# Reading replacements at a nanobody interface

The target is a stress-response A/B barrel domain-containing protein from Bacteroidota.

Target sequence: MAEEIKGIFIHHVYFWLAEPKNADHKQALIDGLKKLSSVSTIQRYHIGVPANTKRDVIDSSYSVSWILIFNNAADQDSYQVDPIHLQFVDECKHLWKRVQVYDSVDI

Starting nanobody, numbered sequentially rather than by an antibody scheme: QLQLVESGGGLVQAGGSMRLSCAASGSVSDRYMGWHRQAPGKQRELVAAIVRGAIYYDDSVKGRFTISRDNTKNTVYLQMNSLKVEDTAVYYCARRDDRRPWIIYWGQGTQVTVSS

This is the structural model for those sequences.
């Protein structure tokens, strides 16, 4: 039986690299995200790439997926002001051309 | 378009207090707003930031500086107490772009000089 995940705030970010075929840029973004994962309010995280699935409803055009789980919205706000977050943006913003964010909470 | 105008800087003796203001041309409610400073010959550094109720302070100013905002006036403040000579810098207000948060808009800066 699947168990419902509750009491969380999900911050999900998709990155499109400026140079999607540049493996060094992709690795640099992943390395930056690993450093970013050290922010103390993050409960769990996932760094991913498009799955090898093919259906018209599947948008696999992004380069890297970044999922963060926080206990609540205040912890996500704390992440936003954390200097580790600012450093990540300063060091890595040249790597992407587009970012899309989806934030969600329990029903 | 978006404009940030700092004010309140000047000369103050060590141990004194000063309040900086940053008037924004748009809402500061729920937005990332920050104060940075740049001393002569040094890189610009983050001093304090606020988004909604979350606040960050650099260790060098913790307990002495307070960031706050007035949403009705679209203004962010930096209250600076127990000022030290080391706090001498140009202070910049910062705001992140709503759609591209890696883009930072800067004010023109206000000089703070702390004399011993």
């Amino acid at each position: 039986m699947a168990e419902e995940i509750k009491g969380i705030f999900i911050h999900h970010v998709y990155f499109w690299l400026a140079e999607p075929k540049n493996a060094d840029h992709k690795q640099a973004l992943i390395d930056g995200l690993k450093k970013l994962s050290s922010v103390s309010t993050i409960q769990r995280y996932h760094i991913g790439v498009p799955a090898n699935t093919k259906r018209d409803v599947i948008d696999s055009s992004y380069s890297v997926s970044w999922i963060l789980i926080f206990n609540n919205a205040a912890d996500q706000d704390s992440y936003q002001v954390d200097p580790i977050h600012l450093q990540f943006v300063d060091e890595c913003k040249h790597l992407w051309k587009r970012v899309q964010v989806y934030d969600s909470v329990d029903i | 378009q978006l404009q940030l105008v700092e004010s309140g800087g000047g000369l103050v003796q060590a141990g004194g207090s000063m309040r900086l203001s940053c008037a924004a041309s748009g809402s500061v409610s729920d937005r990332y707003m920050g104060w940075h400073r740049q001393a002569p010959g040094k890189q610009r550094e983050l001093v304090a930031a606020i988004v909604r109720g979350a606040i960050y302070y650099d260790d060098s100013v913790k307990g002495r500086f307070t960031i706050s905002r007035d949403n009705t006036k679209n203004t962010v403040y930096l209250q600076m107490n127990s000022l030290k000579v080391e706090d001498t810098a140009v202070y910049y207000c910062a705001r992140r772009d709503d759609r591209r948060p890696w883009i930072i808009y800067w004010g023109q800066g206000t000089q703070v000089t702390v004399s011993s």

All structures and binding changes here are computed predictions, unconfirmed by measurement.

## Design 1

Q: If I introduce R52Q+A54V+Y56Q+R96K into the starting binder, does predicted binding go down?

A: Yes, it drops sharply, and no reliable bound structure emerges. Originally, binder R52 forms a salt bridge with target D77, binder A54 and Y56 rest on the same helix, and binder R96 hydrogen-bonds to target H85. Losing a charge and a ring may matter, but neither is tested alone.

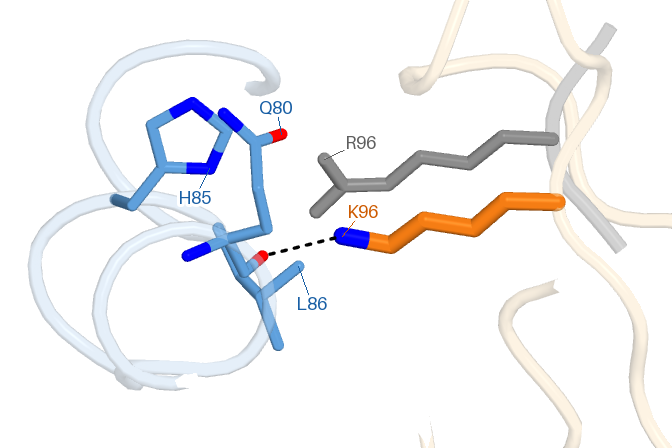
R96K is shown near target Q80, H85 and L86, with the old side chain gray, the new one orange and the target residues blue. Dashes in these pictures mark polar contacts in a single prediction; the description keeps to bonds found in a majority of the models.

## Design 2

Q: What does R52K+R96N do to target engagement?

A: Much weaker engagement is predicted, with no trustworthy placement. Lysine keeps the charge but may not reproduce arginine's geometry at target D77, while asparagine may fall short of target H85.

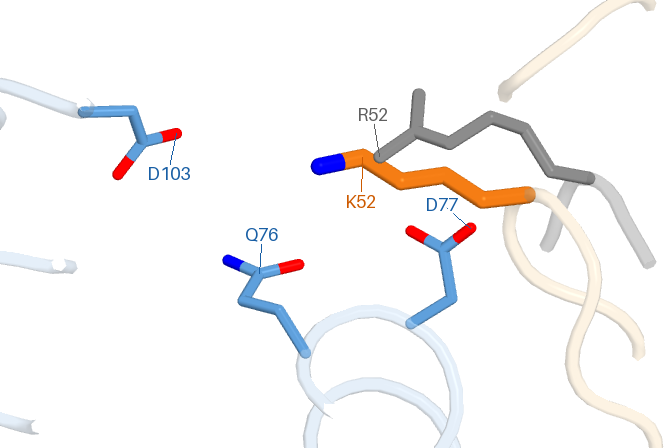
R52K is overlaid on the earlier pose, near target Q76 and D77.

## Design 3

Q: How does A49F+R52K+R96H+W102I compare with the current lead, still the starting binder?

A: Its predicted affinity falls far short, and its contacts are uncertain. Binder A49 sits against target V81, where phenylalanine might crowd. The binder also replaces both contacting arginines and the tryptophan touching target K93, W96 and V99, so blame cannot be assigned.

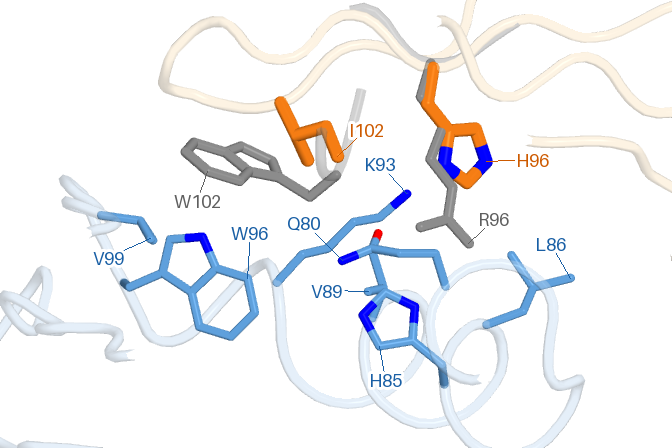
W102I and R96H are overlaid on the earlier pose, near target H85, K93, W96 and V99.

## Design 4

Q: Does V51F+R96L+R99D+P101L hurt binding?

A: No, it is predicted to help, and this becomes the current lead. In the binder's CDR2 loop, F51 lies against target D77 and Q80, where valine met D77 and V81. In CDR3, R96L trades the hydrogen bond to target H85 for nonpolar contact with target V89. Binder L101, unlike the proline, touches target K97 and makes a backbone hydrogen bond to target W96. Binder position 99 has no lasting contact before or after.

Elsewhere, binder Y32 reaches target Q80 and binder L46 reaches target P83, although binder W102 leaves target K93 and binder R100 nears the like-charged target R98. Broader packing and the new backbone bond plausibly share the credit.

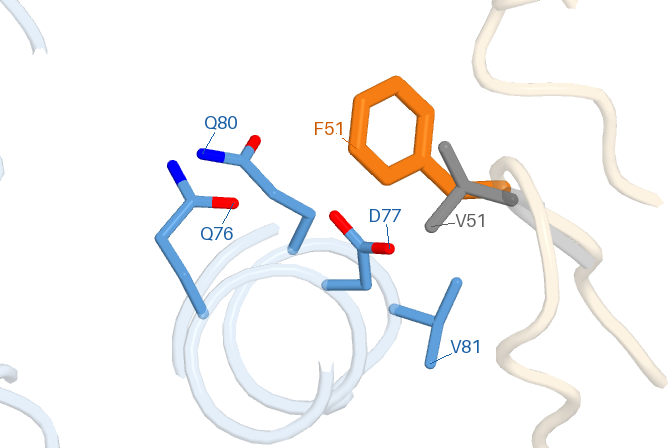
V51F is shown with target D77, Q80 and V81.

## Design 5

Q: Would I50F+Y56E bind better or worse than the current lead?

A: Far worse, by prediction, with no dependable complex. Binder I50 only grazes target V81, whereas binder Y56 covers target V81 and P83. A charged glutamate probably suits that nonpolar patch poorly, though the bulkier F50 could also contribute.

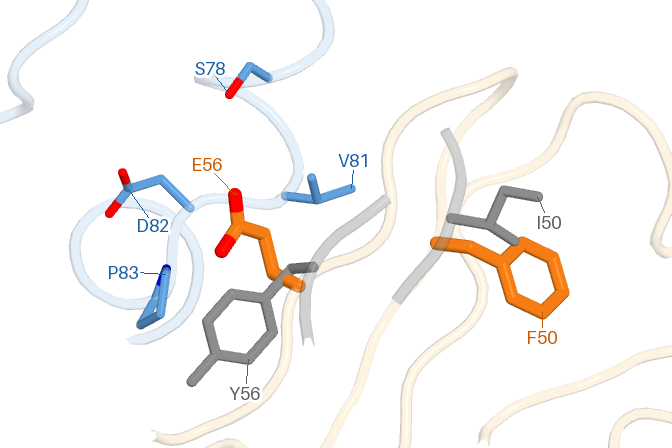
Y56E and I50F are shown with target V81, D82 and P83.

## Design 6

Q: Does F51K+G53Y+A54Y+I104W sacrifice binding strength?

A: Yes, much predicted strength is lost, and the binder's position is unresolved. In the lead, binder F51, G53 and A54 cluster around target D77, while binder I104 meets target L86 and D90. The added rings may overcrowd these sites.

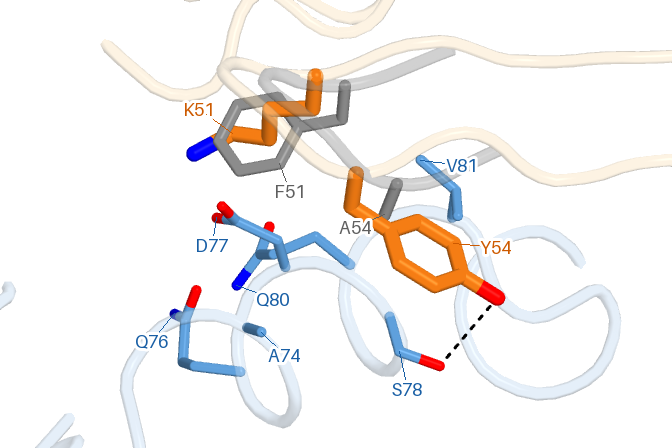
A54Y and F51K are shown with target D77, S78, Q80 and V81.

## Design 7

Q: If I introduce A54F+I55L+Y56I+L96H, does binding go down?

A: Yes, predicted binding drops steeply, leaving no credible arrangement. The CDR2 replacements reshape the surface facing target D77, V81 and P83, and L96H puts a more polar group where leucine met target V89. Either could spoil the fit.

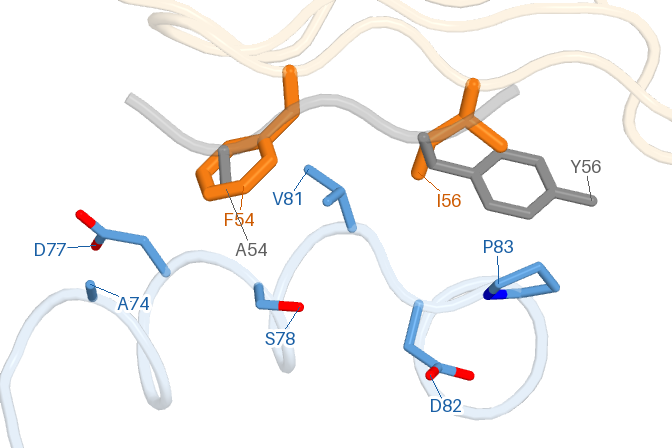
A54F and Y56I are shown with target D77, V81 and P83.

## Design 8

Q: What consequence do you expect from Y32D+Y56I?

A: Far weaker computed engagement, without a reliable structure. In the lead, binder Y32 in CDR1 spans target Q80, V81 and L86, and binder Y56 covers target V81 and P83. A short acid and a branched side chain probably cannot supply the same broad cover.

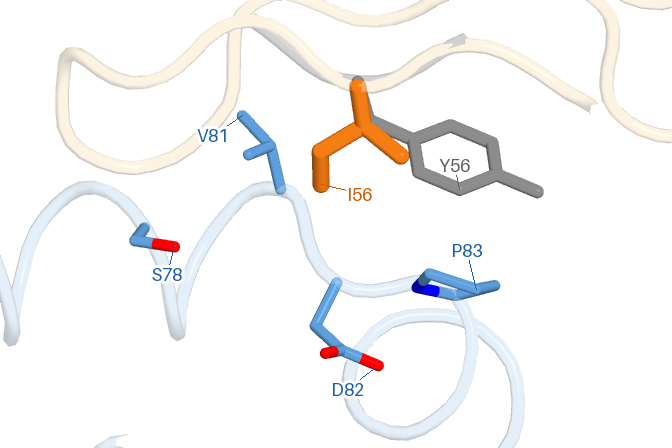
Y56I is overlaid on the earlier pose, near target V81 and P83.

## Design 9

Q: How does V28I+I103T compare with the current lead in affinity?

A: It is predicted to outperform it, and becomes the current lead. Neither binder position, 28 in CDR1 or 103 in CDR3, holds a steady target contact before or after. Binder I104 gains target K93, while framework residue L46 loses target L86. These contacts do not clearly explain the gain; an effect on loop shape is possible.

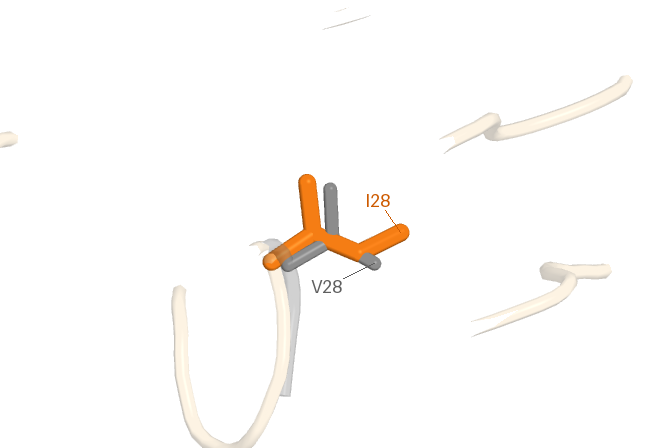
V28I is shown with no target residue close enough to draw.

## Design 10

Q: Does A49M+A54N+R100L+W102Y hurt binding?

A: Yes, badly in the prediction, and no convincing complex forms. Both binder alanines sit against target V81, perhaps with little spare room. Binder R100 hydrogen-bonds to target V99 and Q100, and binder W102 nestles among target V13, F15, V89, W96, V99 and V101. Both regions change together, so the cause stays open.

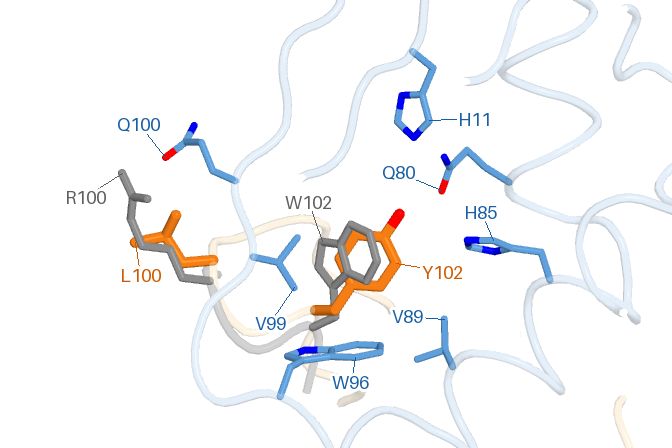
W102Y and R100L are shown with target V89, W96, V99 and Q100.

## Design 11

Q: Would I28V+I55T+R100E+L101D bind better or worse than the current lead?

A: Neither; predicted binding is about the same, so the lead stays. R100E removes the like-charge pairing with target R98 but also the binder's hydrogen bonds from that position. Binder D101 may compensate: it keeps the backbone bond to target W96, packs against target R98 and V99, and hydrogen-bonds to the latter's backbone. Binder positions 28 and 55 still make little or no contact.

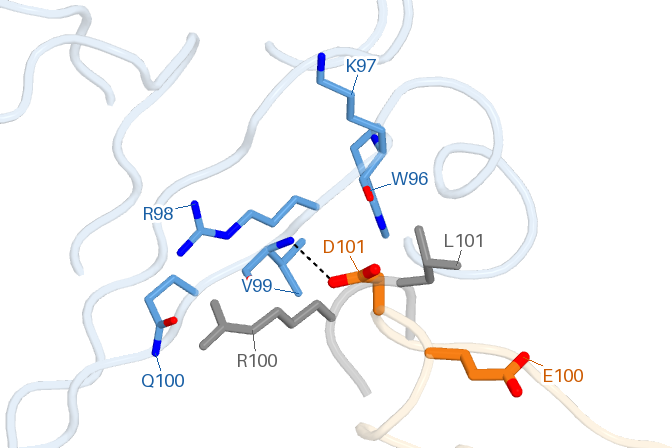
L101D and R100E are shown with target W96 through Q100.

## Design 12

Q: Does L96I+R100G+W102S+I104V sacrifice binding strength?

A: No, predicted strength is roughly preserved, though the lead is unchanged. Binder G100 keeps the backbone hydrogen bond with target V99, which needs no side chain, and binder position 96 stays marginal. Binder S102 touches only target K93 and W96, and binder V104 only target K93. The contacts do not explain why shedding so much nonpolar packing costs so little.

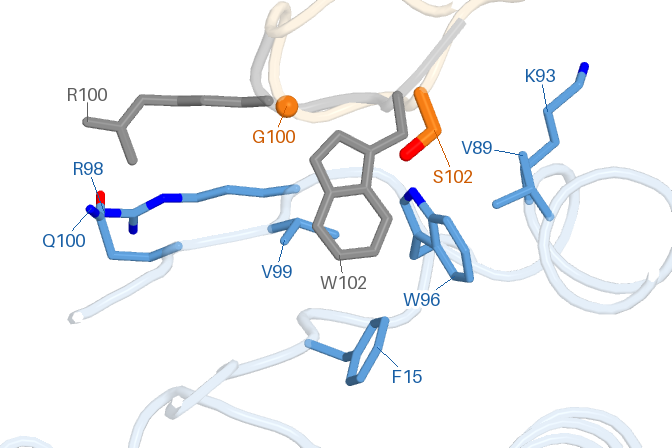
W102S and R100G are shown with target F15, K93, W96 and V99.

## Design 13

Q: If I introduce F51V+L96R+D99R+T103I, does binding go down?

A: Yes, modelled binding falls greatly, and the placement becomes unreliable. Each replacement restores a starting residue. Removing the ring from target D77 and Q80 may contribute, as may returning positive charge to CDR3, which lies near target K93, K97 and R98.

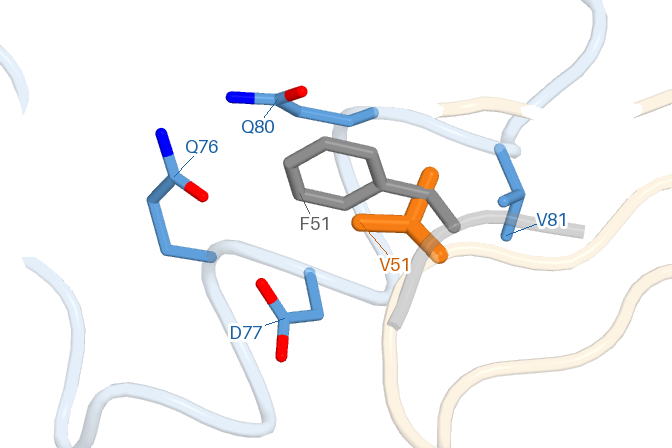
F51V is shown with target D77, Q80 and V81.

## Design 14

Q: What does F51M+W102Y do to target engagement?

A: Weaker engagement is predicted. Binder M51 keeps target Q80 but loses target D77, and binder Y102 retains only target W96 and V99. Binder Y32 and I104 also lose target L86. Since serine at binder position 102 is tolerated in design 12, losing F51 is the likelier cause, though it is not isolated.

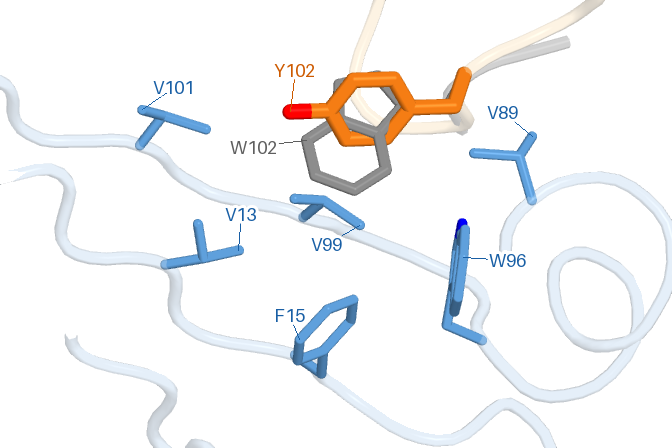
W102Y is shown with target V13, F15, W96 and V99.

## Design 15

Q: How does F51K+A54L compare with the current lead in affinity?

A: It is predicted to fall far short. Binder K51 hydrogen-bonds to target Q80, and binder L54 touches target D77 but not V81. Meanwhile, binder Y32, A49 and R52 lose their packing against target Q80, V81 and D77, respectively. The new bond apparently cannot offset a looser fit along the helix.

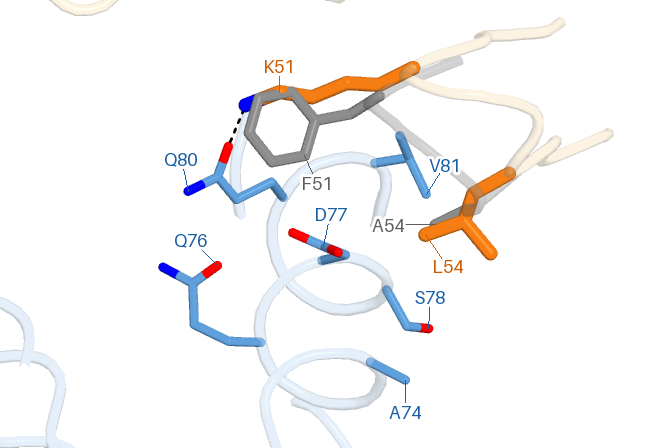
F51K and A54L are shown with target D77, Q80 and V81.

## Design 16

Q: Does Y32L+F51T hurt binding?

A: Yes, the computed loss is large. Binder L32 keeps tyrosine's partners, target Q80, V81 and L86. Binder T51, however, touches target V81 instead of D77 and Q80, and binder R52 loses its salt bridge to target D77. This suggests that F51 helps seat CDR2, although Y32L may share the blame.

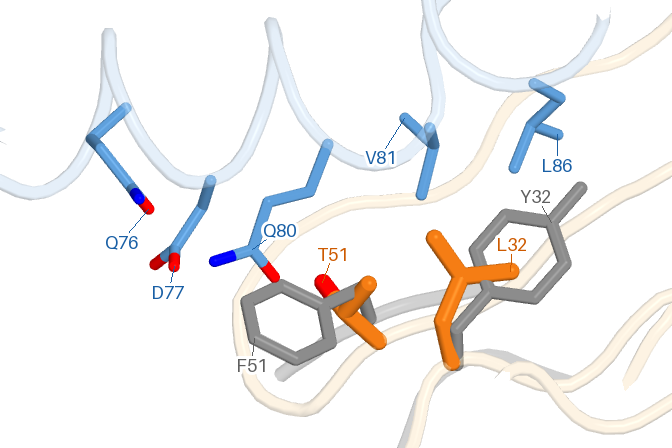
Y32L and F51T are shown with target D77, Q80, V81 and L86.

## What the predictions favor

The best overall is design 9, which carries V28I+V51F+R96L+R99D+P101L+I103T and is predicted to bind far better than the start.

Final sequence: QLQLVESGGGLVQAGGSMRLSCAASGSISDRYMGWHRQAPGKQRELVAAIFRGAIYYDDSVKGRFTISRDNTKNTVYLQMNSLKVEDTAVYYCARLDDDRLWTIYWGQGTQVTVSS

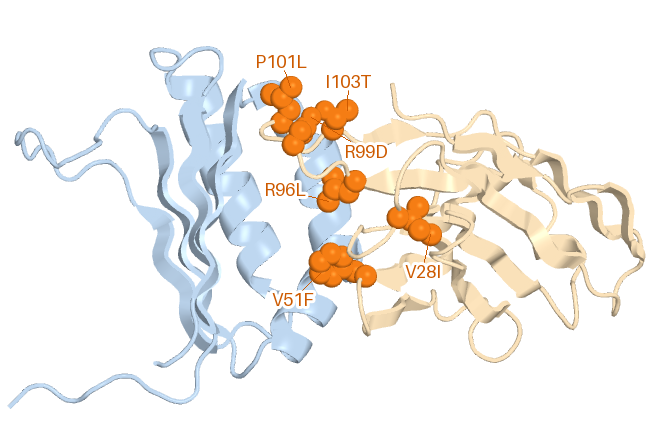
The final complex shows the target in pale blue and the binder in pale orange, with side chains that differ from the start as orange spheres.

Along the target's helical surface from D77 to L86, the predictions favor aromatic binder residues Y32, F51 and Y56, small ones at binder positions 49 and 54, and binder R52 paired with target D77.

In the binder's CDR3, they favor backbone hydrogen bonds from positions 100 and 101 to target V99 and W96, with W102 and I104 supplying nonpolar packing. This loop appears more forgiving, since some combinations of smaller or acidic side chains leave predicted binding about level.

The changes to avoid are chiefly in CDR2: enlarging the binder's alanines, or replacing F51, R52 or Y56. Every design combines replacements, so these preferences for single positions remain inferences.